# A nanobody against a 4'-phosphopantetheinyl transferase domain

The target is a 4'-phosphopantetheinyl transferase domain-containing protein from Saccharomycetales.

Target sequence: MTNHIILGIGTDLIRLSRFTKIIQKNGLSSNYISKFSKRILNEKFELIKFDNFKQKNDINMCSKILTSSWSSKEALFKTLDLKDQKLFNFNQWYKINDINGKPIINNLDYIQSYPNEQFLLTLSDDGDYLTSIVLRIKKV

Starting nanobody, numbered sequentially along the chain: QLQLVESGGGLVQAGGSLRLSCTASGSTIAMGWFRQGPGKEREFVAYINLKGGKKYYADSVKGRFTISRDNAKNTLYLQMNSLKSEDTAVYYCAAIPENSPDSLVWGKGTRVTVSS

The two are predicted to dock like this:
């Protein structure tokens, strides 16, 4: 019988307006926002989406992408062992959907090092608030 | 709704070659290939950013596999040379739709079996 054990749980609560204000203060096309987004967003799966909406001058979508990615990764960070927390970089992790359309969070290098671990992700929003919950599990 | 249809899978002897295709029903900003071998988790194979043409490969396939795109046919290709038994897997096409902010869309997969 295959069992799973829970290695950690993490949550994050954030305001969407926090990132909207950062974008509005600095300008969506600014060097600051370019560097900021590259630090948070994964180049392969997230930054491309952000830059696409940036080219369309869609501040709301750009803010939503930053907020959901940041919150998911903050929640994930809280599930990690101390050694992996010390090596943590936001842009090495990505939030995508699986084949069934459900959100997942992953890191290609992490999974190669820990092939029996898995992360479960869910998000919820209400008005200006967004929350993320991440469960780190291990197949034994 | 963006749909992806893979083709080109089959049985091939070790050292042989196959070319996989994936046709997208709509606009994408990036496309790639993942694979899932027997008893393994789905793993990254190759990826192309369509806005700059930048290509990425997993270390296990670098030098043997080539990803490319025919924009006129809206079709992604994976040329797989020098195939090994370890390359046996179901190969999945994946794409980032141009107008869907948080989605990665997946195909149903095409099976590649590499015999010794």
């Amino acid at each position: 019988m295959t069992n799973h054990i829970i290695l950690g749980i993490g949550t994050d609560l954030i305001r969407l307006s926090r990132f909207t204000k950062i974008i509005q203060k600095n300008g969506l096309s600014s060097n600051y926002i370019s560097k900021f987004s590259k630090r948070i967003l994964n180049e392969k799966f997230e930054l491309i989406k952000f830059d696409n909406f940036k080219q369309k001058n869609d501040i709301n979508m750009c803010s939503k992408i930053l907020t959901s990615s940041w919150s998911s990764k903050e929640a994930l960070f809280k599930t990690l062992d101390l050694k992996d927390q010390k090596l943590f970089n936001f842009n090495q992790w990505y939030k995508i959907n699986d084949i069934n359309g459900k959100p997942i969070i992953n890191n290609l290098d992490y999974i190669q090092s820990y092939p029996n671990e898995q992360f479960l992700l869910t998000l919820s929003d209400d008005g200006d608030y967004l929350t993320s919950i991440v469960l780190r599990i291990k197949k034994v | 709704q963006l749909q992806l249809v893979e083709s080109g899978g089959g049985l091939v002897q070790a050292g042989g070659s196959l070319r996989l295709s994936c046709t997208a029903s709509g606009s994408t900003i990036a496309m790639g290939w993942f694979r899932q071998g027997p008893g393994k988790e789905r793993e990254f194979v190759a990826y192309i950013n369509l806005k700059g043409g930048k290509k990425y490969y997993a270390d296990s396939v670098k030098g043997r596999f080539t990803i490319s795109r025919d924009n006129a046919k809206n079709t992604l290709y994976l040329q797989m040379n020098s195939l090994k038994s370890e390359d046996t897997a179901v190969y999945y096409c994946a794409a980032i739709p141009e107008n869907s902010p948080d989605s990665l869309v997946w195909g149903k997969g095409t099976r590649v079996t590499v015999s010794s």

Every structure and binding outcome described here is a computed prediction, not a measurement.

## Round 1: E98K

The binder's Glu98, which hydrogen-bonds through its backbone to the target's Asn52, becomes lysine. Predicted binding is greatly reduced relative to the starting design, which remains the reference.

The model cannot place this variant reliably. Lysine could make the same backbone bond, so the charge reversal is the likelier cause, perhaps through repulsion from the target's nearby Lys56.

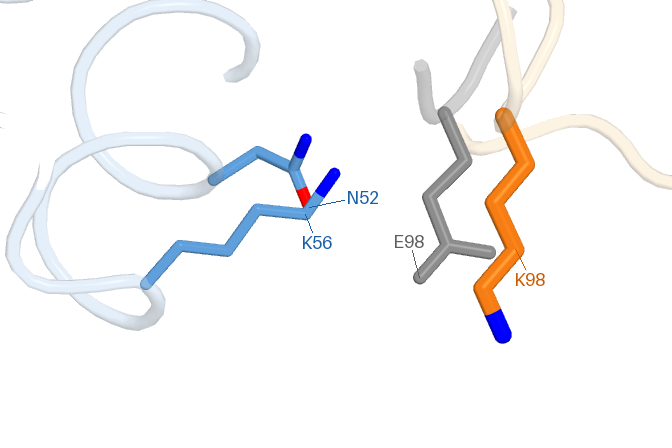
E98K near target Asn52 and Lys56, with the old side chain gray, the new one orange and the target's residues blue. Here and below, any dashes link polar atoms that lie close in one sampled model; the discussion ignores those that don't recur across predictions.

## Round 2: I29W

Tryptophan replaces the binder's Ile29, which rests against Ile48, Lys49 and Asn52 on a target helix. By the model, the variant is much less likely to bind, and the swap is dropped.

No dependable arrangement of the complex emerges. A broad, rigid indole may be too large for the space that isoleucine occupies beside the helix.

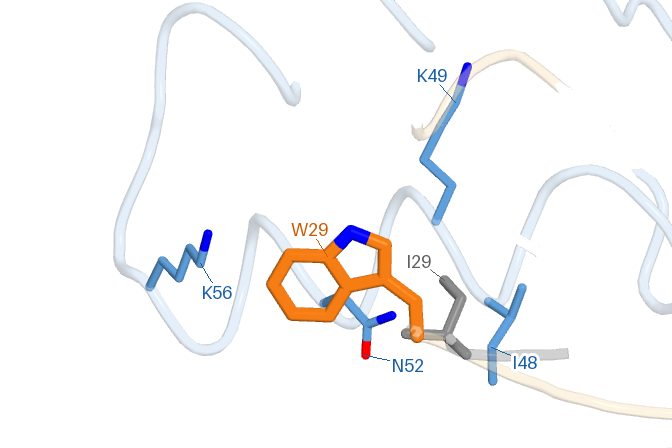
I29W with target Ile48, Lys49, Asn52 and Lys56.

## Round 3: L104I

The binder's Leu104 lies against Ile96 in a target strand and is swapped for its isomer, isoleucine. Predicted binding falls sharply, so leucine stays.

The binder's placement becomes uncertain. Since size and hydrophobicity are conserved, shape is the probable issue: isoleucine branches closer to the backbone and may not reach the strand in the same way.

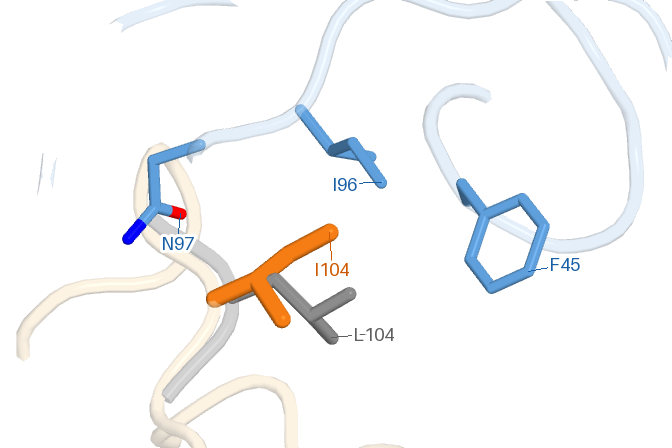
L104I laid onto the earlier design's pose, with target Phe45, Ile96 and Asn97.

## Round 4: L104S

The same binder leucine, in contact with the target's Ile96, now becomes a small, polar serine. The model rates binding as far less likely than for the reference.

Again there is no trustworthy pose to inspect. Together, the serine and isoleucine results suggest that this position needs both nonpolar bulk and the particular reach of leucine.

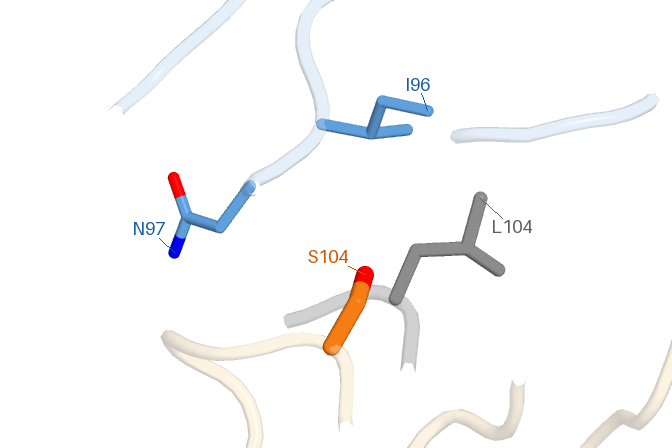
L104S beside target Ile96 and Asn97.

## Round 5: Y47E

Glutamate takes the place of the binder's Tyr47, which hydrogen-bonds to the backbone of target Lys44 and lies against Lys44, Phe45 and Ile48. Predicted binding is greatly reduced, and tyrosine is retained.

The model finds no convincing way to dock the variant. Although glutamate could pair with a lysine, it probably cannot replace an aromatic ring over this largely nonpolar patch, where burying a charge would be costly.

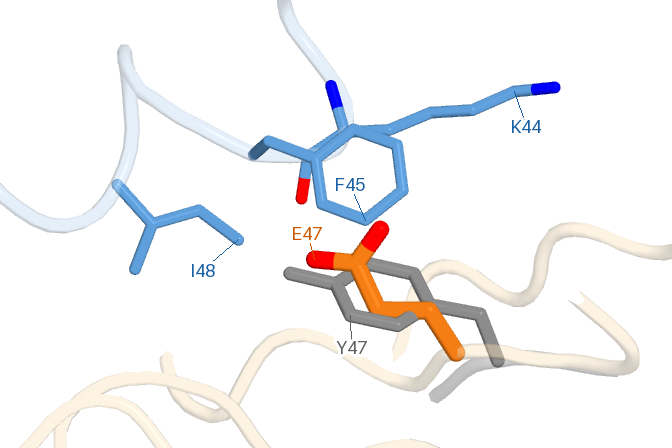
Y47E with target Lys44, Phe45 and Ile48.

## Round 6: K51Y

The binder's Lys51, a hydrogen-bond partner of Asn52 and Gln55 on the target helix, changes to tyrosine. This design is much less likely to bind, by the model, and is set aside.

Its pose is too uncertain to assign contacts. A flexible lysine can plausibly bring its amino group to these amide side chains, whereas tyrosine holds its hydroxyl on a stiff ring.

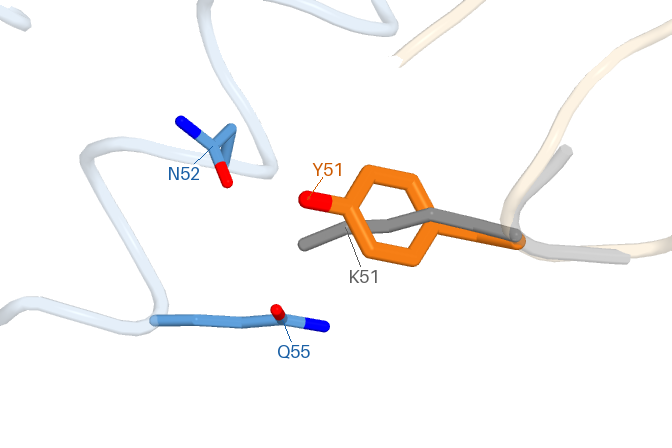
K51Y laid onto the earlier design's pose, with target Asn52 and Gln55.

## Round 7: S103G

The binder's Ser103 only grazes the target's Lys49 and Asn97, and the swap to glycine removes its side chain. Predicted binding is improved, and this design becomes the reference.

Glycine stays just as marginal to those residues, while binder Ile29 loses its contact with target Lys49. The contacts do not explain the gain. Glycine's wider range of backbone angles may let the binder's long third loop settle with less strain.

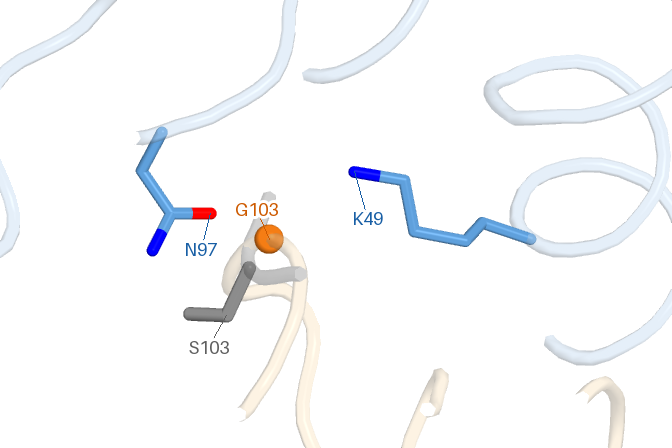
S103G near target Lys49 and Asn97.

## Round 8: K54H

Histidine replaces the binder's Lys54, which forms a salt bridge with Glu43 in a target loop. Predicted binding drops steeply, and the reference keeps lysine.

His54 finds no lasting partner. Elsewhere, binder Glu98 gains a salt bridge to target Lys56, and binder Asp102 a backbone hydrogen bond to target Lys49. The binder's Tyr47 and Pro101 lose contact with target Phe45 and Phe53, respectively. Shorter and mostly uncharged, histidine apparently gives up an ion pair that the gains cannot offset.

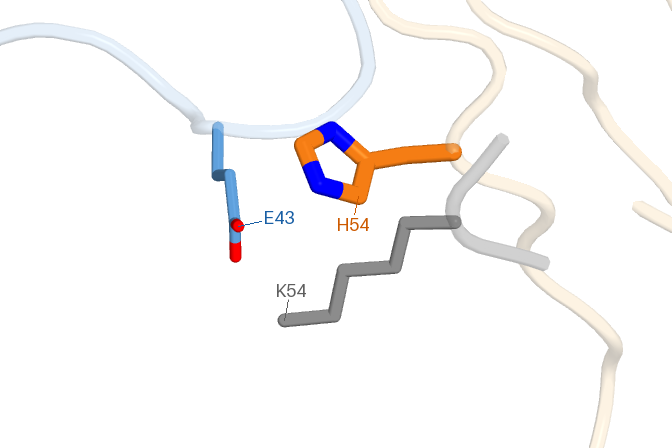
K54H beside target Glu43.

## Round 9: I96L

The binder's own Ile96, which sits against the target's Phe45 and Lys49, becomes leucine. The model finds this variant more likely to bind, so I96L joins S103G in the reference.

Leu96 keeps the contact with Lys49 but leaves Phe45. Binder Ala30 now meets target Ile48, and binder Asp102 makes a backbone hydrogen bond to target Lys49, although binder Tyr47 loses its bond to the target's Lys44 backbone. Moving the branch point may help the surrounding residues seat themselves.

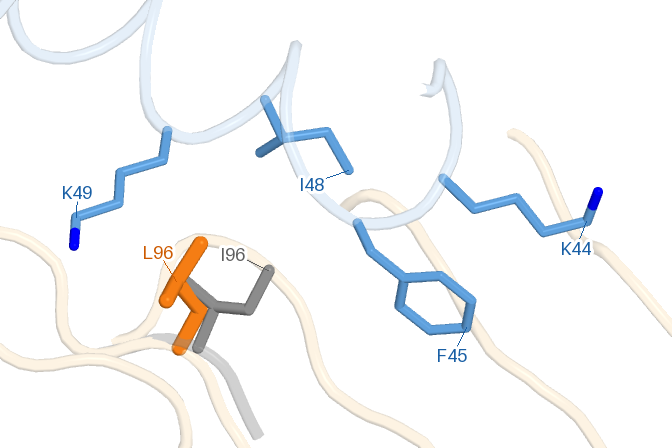
I96L with target Lys44, Phe45, Ile48 and Lys49.

## Round 10: Y56W

The binder's Tyr56 hydrogen-bonds to target Glu43 and leans on both Glu43 and Lys44. With tryptophan in its place, predicted binding is improved, and the swap is carried forward.

Trp56 gives up the hydrogen bond, keeps the packing and extends to the target's Ile48. The larger ring seems to span the target's loop and helix, covering nonpolar surface that is worth more here than the hydroxyl's bond.

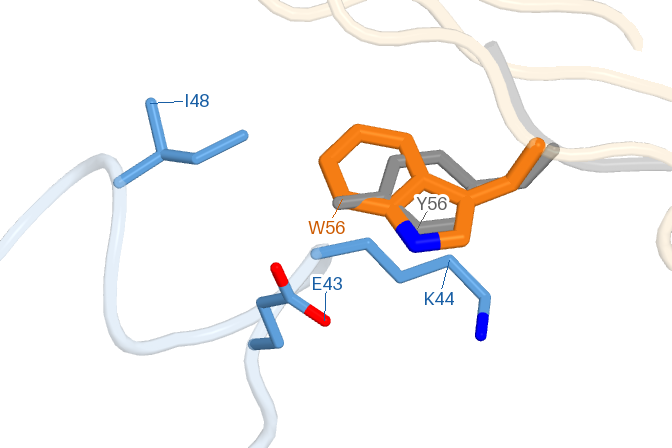
Y56W with target Glu43, Lys44 and Ile48.

## Round 11: A30L

The binder's Ala30, whose methyl group touches the target's Ile48, is enlarged to leucine. Binding becomes far less likely in the model, and alanine stays.

Leu30 still meets Ile48, but binder Phe34 parts from target Phe45, and binder Phe44 from target Lys44. The extra bulk gains no new partner and may act as a wedge, lifting the nanobody's framework off the target loop.

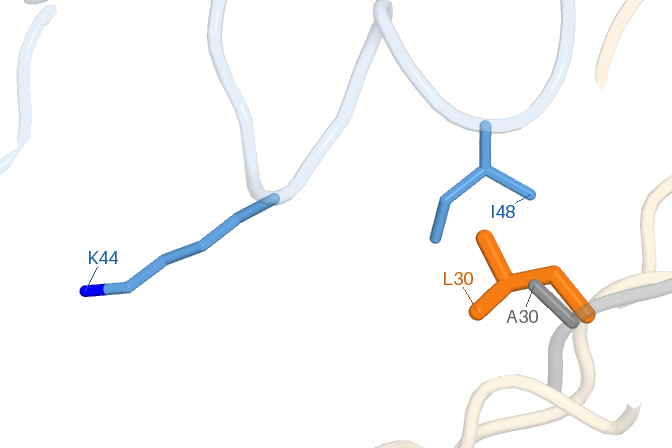
A30L near target Lys44 and Ile48.

## Round 12: G103Q

Glutamine is introduced at the binder's Gly103, which makes only glancing contact with target Lys49 and Asn97. Predicted binding is reduced, leaving the reference as it is.

Gln103 does settle against Asn97. However, binder Asn99 loses its hydrogen bond to target Lys56, and binder Pro101 loses both its backbone bond to target Lys49 and its contact with target Met61. The new contact appears to come at the expense of the loop shape that glycine allows.

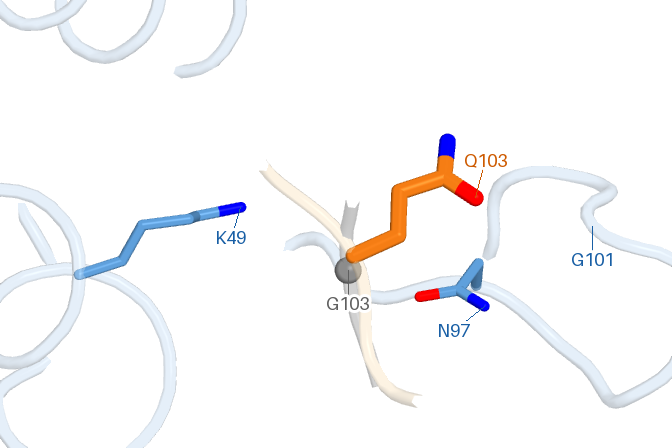
G103Q with target Lys49, Asn97 and Gly101.

## Round 13: N49W

The binder's Asn49, another neighbor of the target's Ile48, becomes tryptophan. By the model, the variant is less likely to bind, and it is not kept.

Trp49 touches target Glu43 as well as Ile48 and hydrogen-bonds to the backbone of target Lys44. Meanwhile, the binder's Ala30 and Trp56 both lose Ile48, and its Lys51 loses the bond to target Gln55. The indole probably wins its contacts by displacing well-placed neighbors.

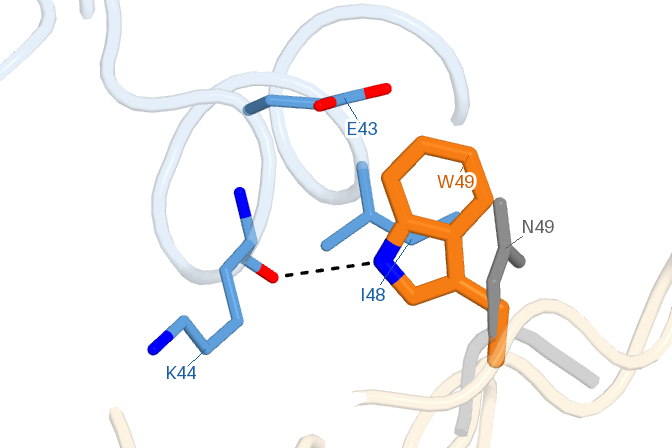
N49W with target Glu43, Lys44 and Ile48.

## Round 14: I29F

Phenylalanine replaces the binder's Ile29, which in the current reference contacts target Ile48 and Asn52. Predicted binding is greatly reduced, so isoleucine remains.

Phe29 retains only Asn52, and binder Glu98 loses its backbone hydrogen bond to that residue. As with tryptophan in round 2, an aromatic ring seems to fit this helix surface poorly, despite being hydrophobic.

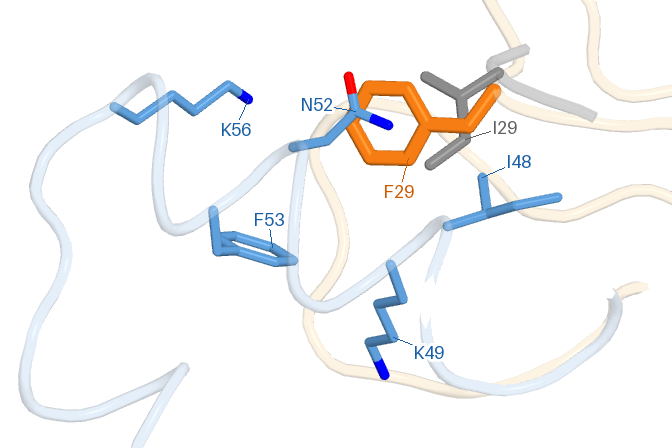
I29F with target Ile48, Lys49, Asn52, Phe53 and Lys56.

## Round 15: N99D

The binder's Asn99 accepts a hydrogen bond from target Lys56 and is swapped for aspartate, similar in shape but negatively charged. Predicted binding is essentially unchanged, and the reference keeps asparagine.

The hydrogen bond becomes a salt bridge. Any added attraction may be cancelled by the greater cost of stripping water from a charged group.

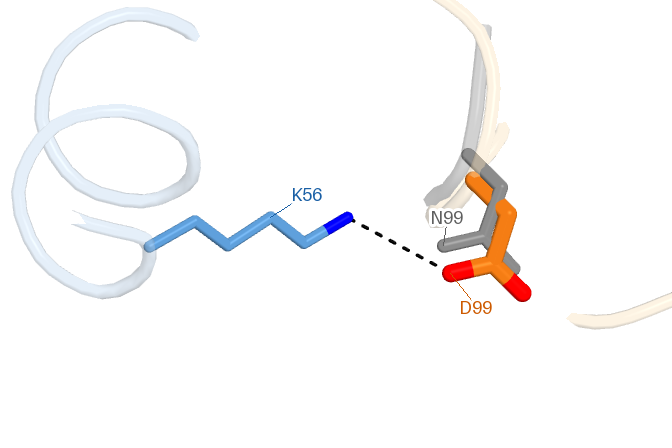
N99D beside target Lys56.

## Round 16: N49Y

Tyrosine is placed at the binder's Asn49, which rests on the target's Ile48. The result is a reduction in predicted binding, and the swap is discarded.

Tyr49 touches the same residue, so the contacts offer no clear explanation. Since tryptophan also fares worse than asparagine, the position may favor a compact side chain.

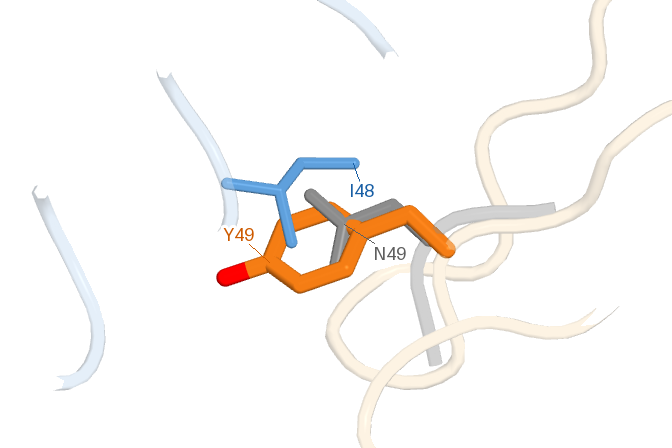
N49Y beside target Ile48.

## Round 17: I29E

The binder's Ile29, still against target Ile48 and Asn52, becomes glutamate. The model judges this variant less likely to bind, and the reference stands.

Glu29 keeps Asn52 but loses Ile48, and binder Glu98 loses its backbone bonds to target Asn52 and Lys56. In exchange, binder Asn99 presses against Lys56, and binder Ser100 gains a backbone bond to target Lys49. The setback is milder than with either aromatic residue, suggesting that a flexible chain is easier to accommodate, though it lacks isoleucine's nonpolar fit.

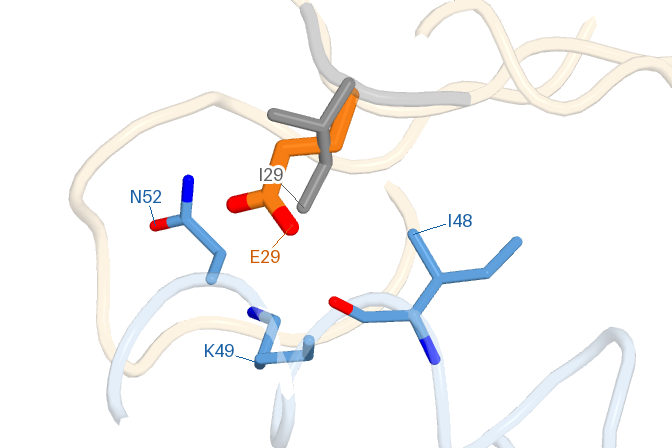
I29E with target Ile48, Lys49 and Asn52.

## The best design

The best design combines S103G, I96L and Y56W. By the model, it is far more likely to bind than the starting nanobody, and its interface is predicted with confidence.

Final sequence: QLQLVESGGGLVQAGGSLRLSCTASGSTIAMGWFRQGPGKEREFVAYINLKGGKKWYADSVKGRFTISRDNAKNTLYLQMNSLKSEDTAVYYCAALPENSPDGLVWGKGTRVTVSS

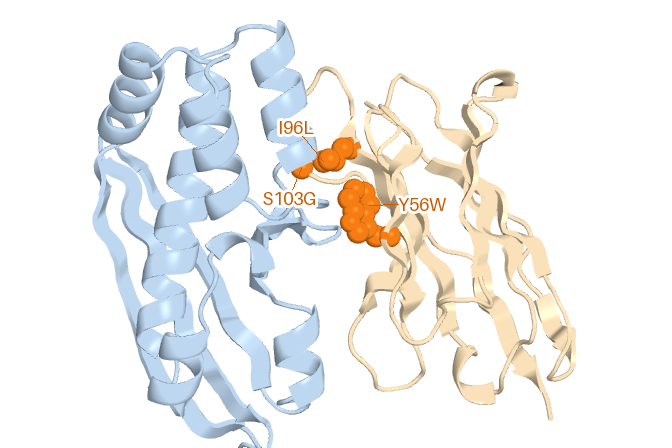
The whole final complex, with the target pale blue, the binder pale orange and the side chains that differ from the start as orange spheres.

## What this target wants from a binder

The predictions favor closely fitted packing around the target's Ile48. The binder surrounds it with aliphatic Ile29 and Leu96, small Ala30, compact Asn49 and the broad ring of Trp56. Alongside, the binder's aromatic Phe34, Phe44 and Tyr47 cover the target loop at Lys44 and Phe45.

At the polar edges, the model favors lysines at binder positions 54 and 51, reaching target Glu43 and Gln55, respectively. Either asparagine or aspartate at binder position 99 serves target Lys56.

The binder's long loop holds the target helix largely through backbone hydrogen bonds from Glu98, Pro101 and Asp102, and does best with glycine at 103. Its Leu104 and the nearby Trp106 supply nonpolar bulk and hydrogen bonds along the target's Ile96 to Ile99.

In the binder, the predictions argue against aromatic rings at 29, 49 or 51, glutamate at 29 or 47, added bulk at 30 or 103, histidine at 54, lysine at 98, and isoleucine or serine at 104. They favor a larger side chain where it reaches new surface without dislodging its neighbors.